# Fitting a helical minibinder to the loops of a methyltransferase

How does a small bundle of helices hold on to a surface made largely of loops? That was the chemical problem at this site on a class I SAM-dependent methyltransferase from Actinomycetes. Its prolines and glycines offered only rings and backbone, while aromatic side chains, a methionine and an arginine lay nearby. A binder had to cover the greasy parts without stranding the polar ones.

The target's sequence: MPTSISDRTGYWDRYAEGQDDRSTPEKALKDAFGWTQYPGHGPGDELLGDPMTTLELGFGRGDAVAALATKGITATGLDLSPVQCDRAREHWGHLPGARFDHGDAMDYLARTDRQWDAVYSIWGAVWFTDPDDLLPRVHDRLTPGGRLVFSHAPAVPGAYGVQGMYGDGLTGRQVWIHRWAYEPDTWADILTGHGFTDIDADIEPAPEPGHVGTLIVQSRRR

The 66-residue starting binder: SAAELLKEAQKFTKEVIEEARSGGDSEEVLKKFLDYIEEVDEDANDDLKMLLGMALENVISIIEKR

Predicted complex (target, then binder):
């Protein structure tokens, strides 16, 4: 049975409630944009090129949106969790150009005519949404030549395609949350099949041996 | 070393996931995985713990779908 929007929202609200509520200092935002689980490691926002407008799918605390806004970008974030949206607006709502919208990524992209110069996901909605459903909608919402860039954990060896994970709703009932896992070359094939070009899919190595790297996928709409 | 442990854990997770898909006994497969997690816990960094947690979820999902 597909996981409902209500169940997914509940999971991500509980995830948000479990996070430390302390905000990133504004002067540290210039270094807050990152793709990996390792602070300060790997590439930064240069992977987005030189966009005037951006959309983050699954913005969490909102630090990446805020960081782009301090650079004069009209930066929008979308998150399924009302808790995350309320916190991000409280912390960053004063920044010109930063906007935090609440909604499901599929519904949001289907109901707007807006296009963005870059769409990105940092351990966010691209990990938790079927790419065969999501990628056509992202493609239509990119300006010509616009970029789709995303990152998340590498696939667990041997576990590819849609994967289940336990939701944090074990108190009372179990909720499965789904994530999509593929090797970099498979992501490149999937993106090519949905009309994306200039694809660079690879594992960014961890900063130290014995640690897990980060999947980073770059692409463009024609 | 942490690098050797990561490689061993990746090999282990792949083998157990394949065993689960091949119809291996559910209790035996789960016990094998949980025993491994306990065995490496003292030496495992946070990234390895994350990988093992995701792999365990995958094994449980495979077994429940059978």
């Amino acid at each position: 049975m597909p996981t409902s929007i209500s169940d997914r929202t509940g999971y991500w609200d509980r995830y948000a409630e479990g996070q430390d509520d302390r905000s990133t200092p504004e002067k540290a935002l210039k270094d807050a944009f990152g793709w990996t689980q390792y602070p300060g490691h790997g590439p930064g926002d240069e992977l987005l090129g030189d966009p005037m407008t951006t959309l983050e799918l699954g913005f969490g605390r909102g630090d990446a949106v805020a960081a782009l806004a301090t650079k004069g970008i009209t930066a929008t974030g979308l998150d399924l969790s009302p808790v995350q949206c309320d916190r991000a607006r409280e912390h960053w709502g004063h920044l010109p150009g930063a906007r935090f919208d609440h909604g499901d990524a599929m519904d949001y992209l289907a109901r707007t005519d807006r296009q963005w110069d870059a769409v990105y996901s940092i351990w966010g909605a691209v990990w938790f949404t079927d790419p065969d459903d999501l990628l056509p909608r992202v493609h239509d919402r990119l300006t010509p030549g616009g970029r789709l860039v995303f990152s998340h954990a590498p696939a667990v060896p041997g576990a590819y395609g849609v994967q289940g994970m336990y939701g944090d709703g074990l108190t009372g009932r179990q909720v499965w949350i789904h994530r999509w896992a593929y090797e970099p070359d498979t992501w490149a094939d999937i993106l090519t099949g949905h009309g994306f070009t200039d694809i660079d899919a690879d594992i960014e190595p961890a900063p130290e041996p014995g640690h897990v790297g980060t999947l980073i996928v770059q692409s463009r709409r024609r | 070393s942490a690098a050797e442990l990561l490689k061993e854990a990746q090999k282990f997770t792949k083998e157990v996931i394949e065993e689960a898909r091949s119809g291996g006994d559910s209790e035996e497969v789960l016990k094998k995985f949980l025993d491994y997690i306990e065995e490496v816990d003292e030496d495992a960094n946070d990234d390895l713990k994350m990988l093992l947690g995701m792999a365990l979820e995958n094994v449980i999902s495979i077994i429940e779908k059978r």

Everything said here about binding, structures and outcomes alike, comes from computer prediction rather than measurement.

At the start, the binder's first helix lay along two target loops, around P157 and G210. Its third helix ran from the target's Y38 and V212, past W127 and R179, to Y166 and W176. At each step, a script made one or more mutations in the running best, and the variant was compared with that design.

## 1. A3V + D47V

With A3V + D47V, predicted binding was far weaker. The binder's A3 had rested against the target's P209, while D47 had hydrogen-bonded to the target's Y38, H211 and the backbone of V212. The model found no reliable placement for the variant. A valine side chain cannot make hydrogen bonds, which made position 47 a plausible culprit, but the two mutations were not separated.

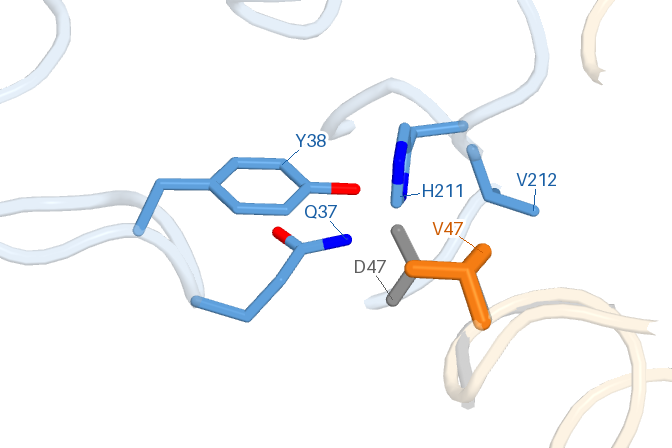
D47V, with the variant laid onto the earlier design's pose near target Y38, H211 and V212; the old side chain is gray, the new one orange and the target's residues blue. These views use one predicted model apiece and draw its polar contacts as dashes; a bond that most other predictions lack is treated as absent in the text.

## 2. Q10K

Q10K scored far above the starting design and became the running best. Lysine lay against the target's P157, just as glutamine had, so that contact did not explain the gain. Elsewhere, the binder's L6 reached target V212, M50 reached A153, and N45 gained a hydrogen bond to H211, while D47 lost its own bond to that histidine and A3 eased away from P209. The binder may have settled a little differently.

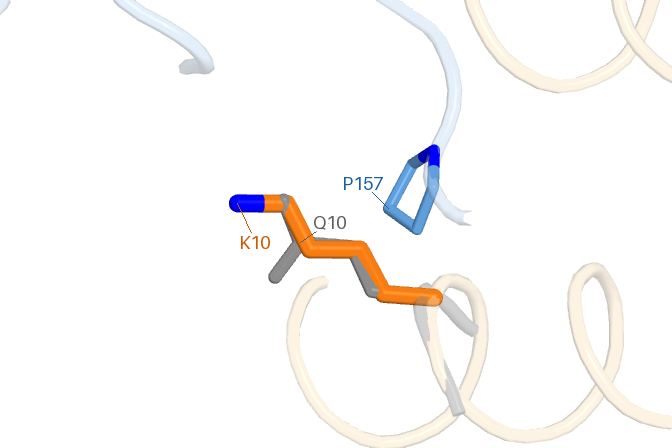
Q10K beside the target's P157.

## 3. L6I + K14E

L6I + K14E was predicted to be strongly deleterious. The binder's L6 had covered target G210, H211 and V212, and K14 had just grazed P157. Afterwards, no dependable pose emerged. Isoleucine branches closer to the backbone than leucine, and glutamate reversed a charge, so either shape or electrostatics could have been responsible.

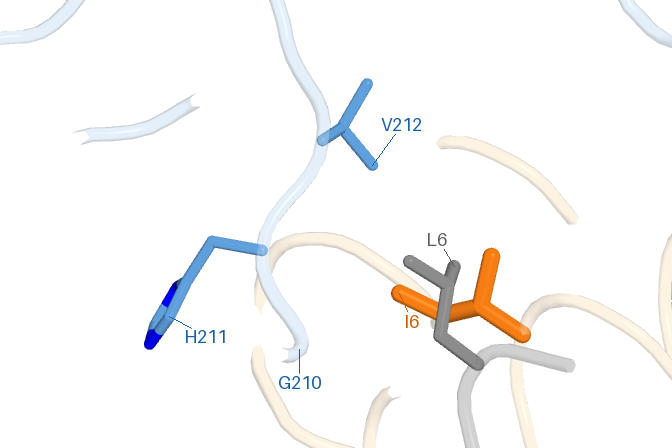
L6I near the target's G210, H211 and V212.

## 4. K10F + N45Y + E57M

By the model, K10F + N45Y + E57M was much less likely to bind. Gone were the binder's lysine beside target P157, the asparagine that hydrogen-bonded to H211 and the G210 backbone, and the glutamate that formed a salt bridge with R179. The variant could not be placed with any certainty, and the loss could not be pinned on one mutation.

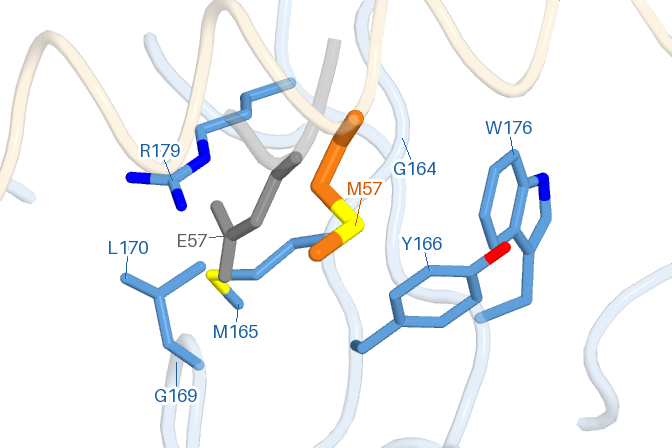
E57M among target residues including M165, Y166, W176 and R179.

## 5. A3V + D47S

A3V + D47S gave stronger predicted binding, and both mutations were carried forward. The binder's V3 sat against target P209, which alanine had by now only brushed. S47 gave up the contact with Y38 but kept the hydrogen bond to the V212 backbone. The binder's L51 gained contacts with target V156 and V212, and A55 with V156, while the new contacts from step 2 faded.

Step 1 had also contained A3V. The contrast suggested that position 47 needed a side chain capable of hydrogen bonding, though not necessarily a charged one. One caution: Q10K had arrived in between.

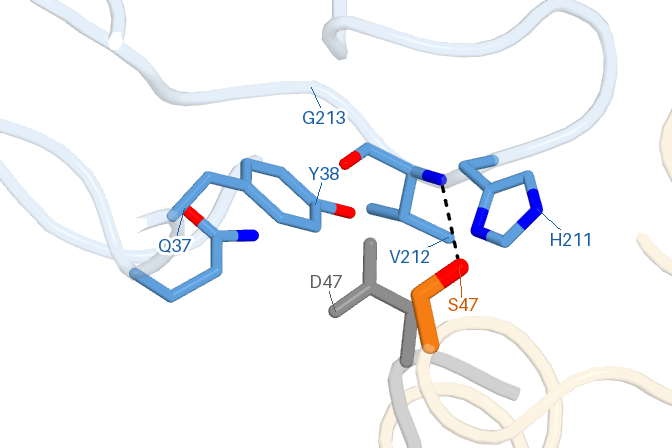
D47S near the target's Y38, H211 and V212.

## 6. K10P + I17V + S61V

K10P + I17V + S61V fell far below the running best. Yet all three binder positions kept their target neighbours: P157 for position 10, G158 for 17, and G164 and W176 for 61. The contacts therefore offered little explanation. Proline within a helix lacks the backbone NH that the helix relies on, so K10P was a reasonable suspect, though it was not tested alone.

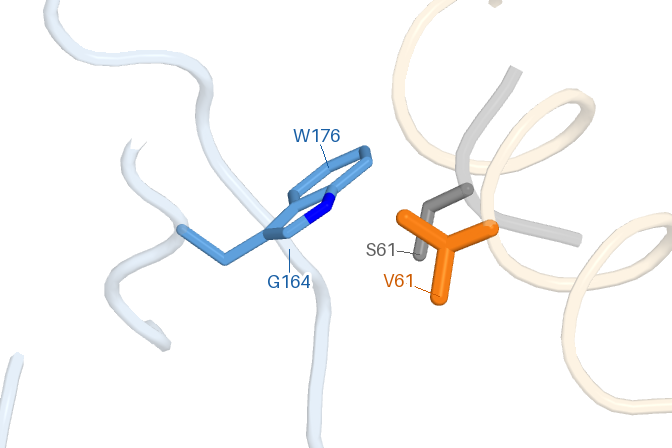
S61V beside the target's G164 and W176.

## 7. L6F + T13S + E57N

Predicted binding dropped sharply with L6F + T13S + E57N. The binder's F6 touched more of the target loop than leucine had, adding H211 and V212 to G210. However, S13 lost threonine's faint contact with V156 and P157, and N57 stayed on M165 without the salt bridge to R179. The binder's K10 also left target P157, and L51 left V156. Broader contact at one position was no guarantee of a better design.

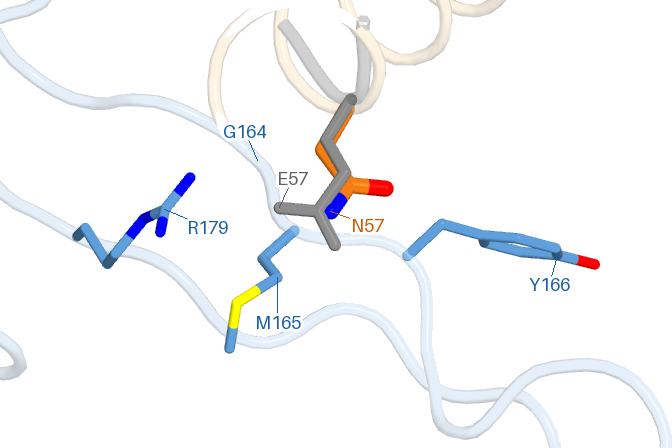
E57N near the target's M165, Y166 and R179.

## 8. I17V + R21K + L51F

I17V + R21K + L51F was predicted to be beneficial and became the running best. The binder's V17 touched target A159 as well as G158, and K21 preserved arginine's hydrogen bond to the G158 backbone. F51 kept V156 and exchanged V212 for P157, while the binder's S61 gained a hydrogen bond to the backbone of target G164.

Aromatic rings often sit well against proline, so a closer fit around this loop was a plausible explanation, although the credit belonged to the set. Since I17V had also been present in step 6, it was evidently compatible with either outcome.

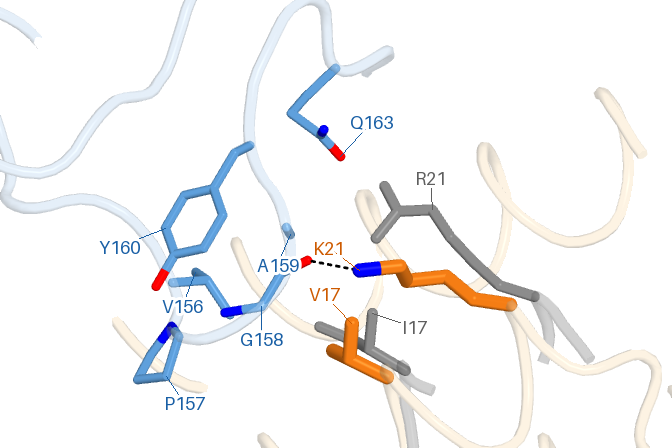
I17V + R21K along the target loop from V156 to Y160, with Q163 also drawn.

## 9. L34E + M54L

L34E + M54L was predicted to be neutral, and the running best stayed. Binder position 34, in the second helix, had no lasting contact with the target before or after. M54 had reached target W127, A153 and R179, whereas leucine touched only W127, and the binder's F51 picked up V212. A hydrophobic side chain against the tryptophan seemed to be enough.

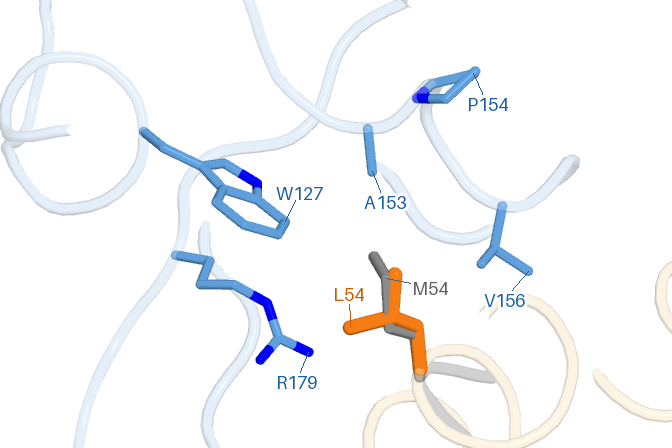
M54L near the target's W127, A153 and R179.

## 10. N45Q

N45Q made the design far less likely to bind, according to the model. Like asparagine, glutamine in this binder loop hydrogen-bonded to the backbone of target G210 and lay against H211, so the contacts did not account for the drop. Perhaps the extra methylene strained the geometry, or the loop needed a backbone shape that asparagine adopts more readily. Even a conservative mutation could be costly.

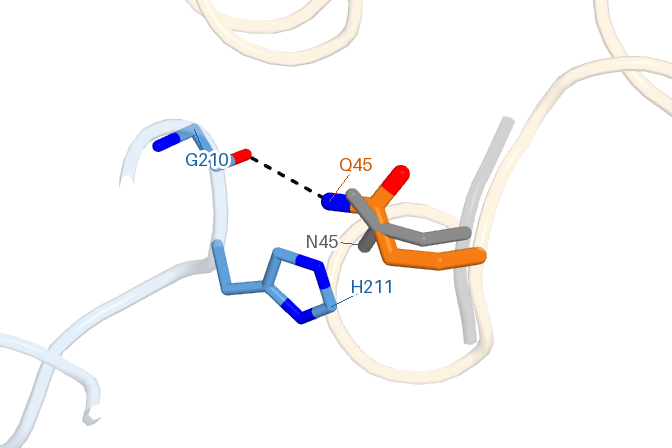
N45Q beside the target's G210 and H211.

## 11. E57D

E57D scored level with the running best and was not kept. The shorter binder side chain still touched target M165 but no longer formed the salt bridge with R179. That bridge was thus dispensable in the prediction. Aspartate did retain the negative charge, which might still have complemented the arginine from farther away.

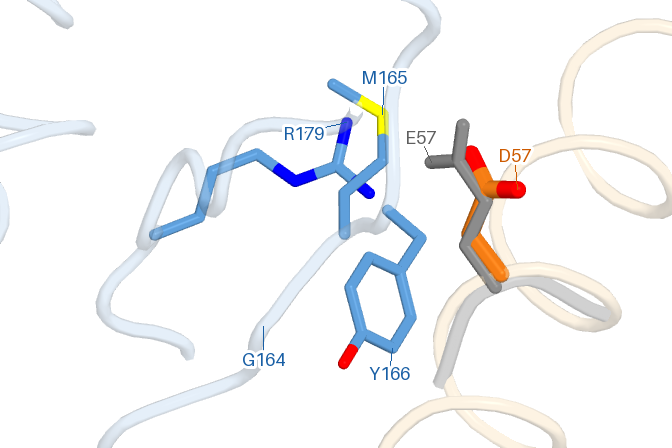
E57D near the target's M165, Y166 and R179.

## 12. K21Y + L48V + A55F

For K21Y + L48V + A55F, predicted binding was much weaker. The binder's Y21 lost lysine's hydrogen bond to the target's G158 backbone and merely skimmed G158, Y160 and Q163. Position 48 remained marginal near V212, and F55 met V156 as alanine had. The missing hydrogen bond or crowding by the new rings could have been at fault.

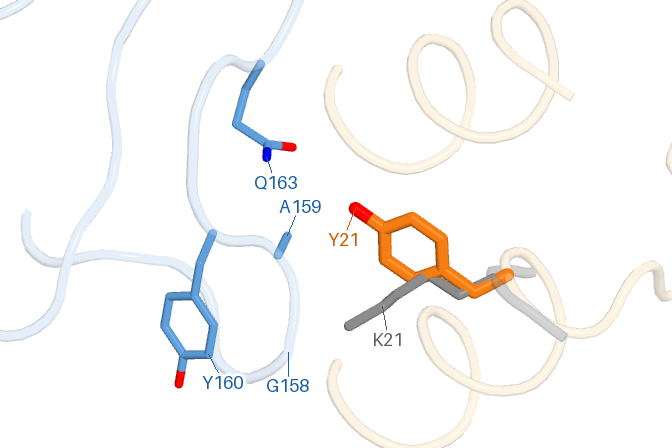
K21Y near the target's G158, A159, Y160 and Q163.

## 13. K14L + E57D

K14L + E57D left predicted binding essentially unchanged, and neither mutation was carried forward. The binder's L14 lay against target P157 as lysine had, presumably because both offer a stretch of hydrocarbon. D57 again kept M165 and gave up the R179 salt bridge at no evident cost.

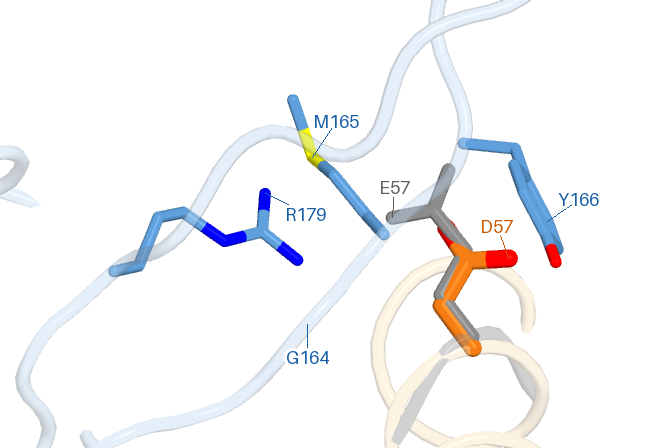
E57D with the target's G164, M165, Y166 and R179.

## 14. L34E

On its own, L34E was predicted to be neutral and was set aside. Neither leucine nor glutamate at this binder position engaged the target consistently. This also clarified step 9: with L34E having little effect alone, M54L was probably close to neutral too.

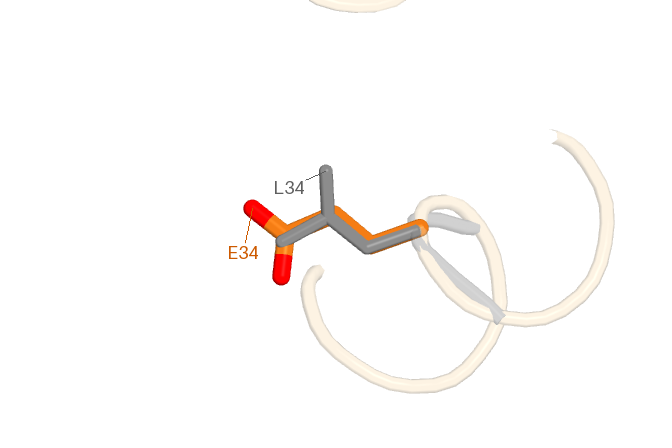
L34E, with no target residue close enough to be drawn.

## 15. T13H + E57Y

T13H + E57Y scored below the running best. The binder's H13 made firmer contact with target V156 than threonine had. Y57 abandoned M165 and R179 for Q163, G164, Y166 and W176. Despite some gains elsewhere, the binder's K14 and V17 lost their hold on the target's P157, G158 and A159. The bulkier side chains may have nudged the first helix away from that stretch.

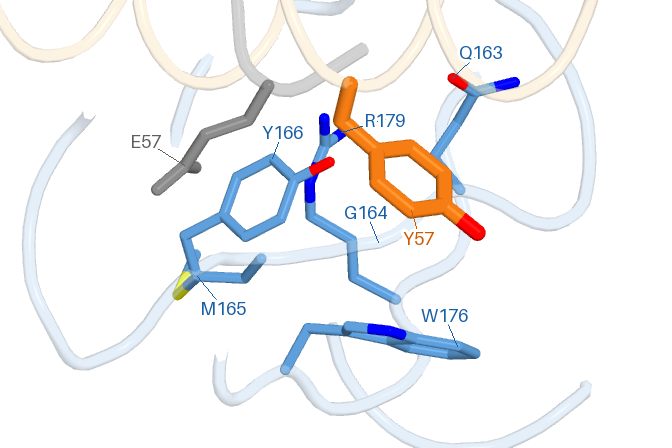
E57Y among target residues including Q163, G164, Y166, W176 and R179.

## 16. E18N + L30T + N58S

By the model, E18N + L30T + N58S was about as likely to bind as the running best, which stayed in place. Binder position 18 lost a fleeting touch on target G158, and position 30 remained out of steady contact. S58 replaced asparagine's packing against A159 and Q163 with a hydrogen bond to Q163. The binder's L56 and I60 reached target L170 as E57 left M165, and these exchanges apparently balanced out.

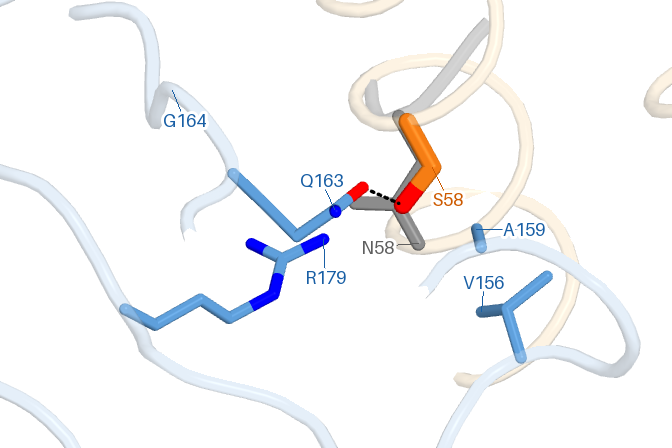
N58S near the target's A159, Q163 and G164.

## 17. L48F + E57I + I60L

The prediction for L48F + E57I + I60L was strongly deleterious. The binder's F48 only grazed target V212, as leucine had. I57 kept M165 but had no charge to offer R179, and L60 lost isoleucine's contacts with Y166 and W176. The binder's M50 and M54 also came away from target W123 and W127. The third helix seemed to have loosened across the aromatic surface, though no single mutation could be blamed.

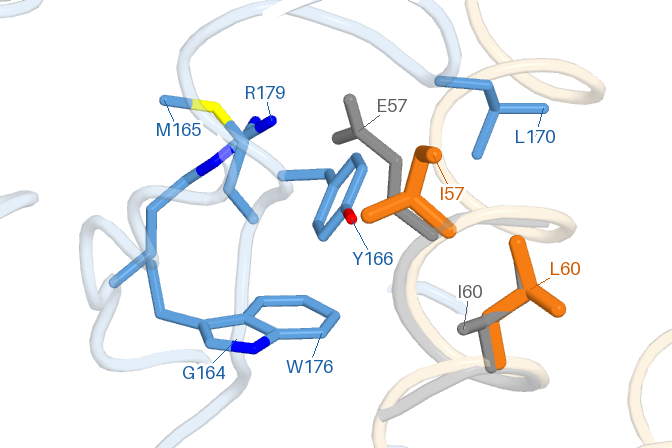
E57I + I60L near the target's M165, Y166, W176 and R179.

## 18. K14L

K14L alone scored about the same as the running best and was not adopted. Leucine preserved the contact with target P157, in agreement with step 13. Binder position 14 apparently needed no positive charge, although that did not show that the negative one in step 3 had been harmless.

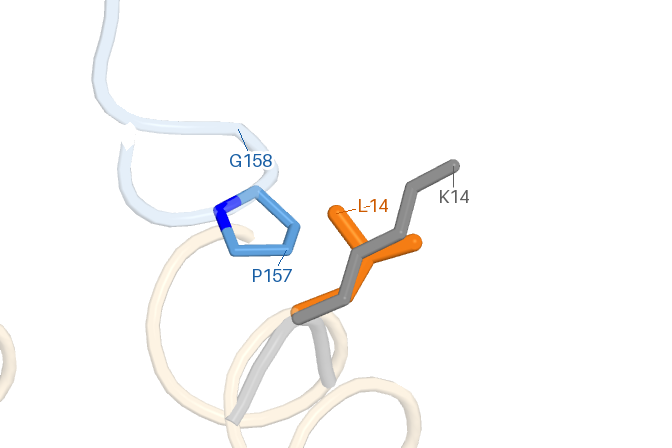
K14L beside the target's P157 and G158.

## What this target wanted

The best design overall came from step 8 and carried A3V + Q10K + I17V + R21K + D47S + L51F. It scored far above the start, and the model was confident of its interface.

Its sequence: SAVELLKEAKKFTKEVVEEAKSGGDSEEVLKKFLDYIEEVDEDANDSLKMFLGMALENVISIIEKR

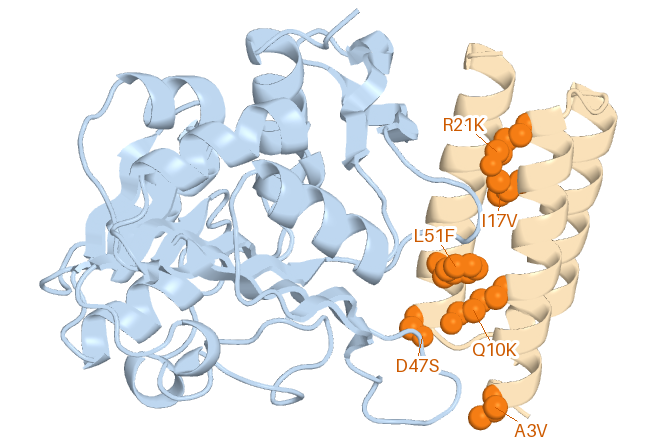
The whole final complex, with the target in pale blue, the binder in pale orange and the side chains that differ from the start as orange spheres.

At the target loop from P209 to V212, the predictions favored binder V3 and L6 for packing, with short polar side chains hydrogen-bonding to the target backbone: asparagine at 45 and serine at 47. Around target V156 to A159, they favored binder V17, F51 and A55, with lysine or arginine at 21 reaching the G158 backbone. Lysine at 10 brought a large predicted gain that its contacts never explained.

Along the third helix, the favored design set hydrophobic M50, M54 and I60 against the target's W123, W127, Y166 and W176, while binder S61 and E64 hydrogen-bonded to target G164 and Y166. Position 57, near target R179, fared best with an acid, with or without a salt bridge. Every uncharged replacement there belonged to a design predicted to be weaker, though always alongside other mutations. Binder positions 14, 34, 54 and 58 showed some latitude.

The clearest thing to avoid was lengthening N45 to glutamine. With less certainty, the predictions also argued against valine at 47, proline in the first helix, leucine at 60, and aromatic rings added at the expense of polar contacts.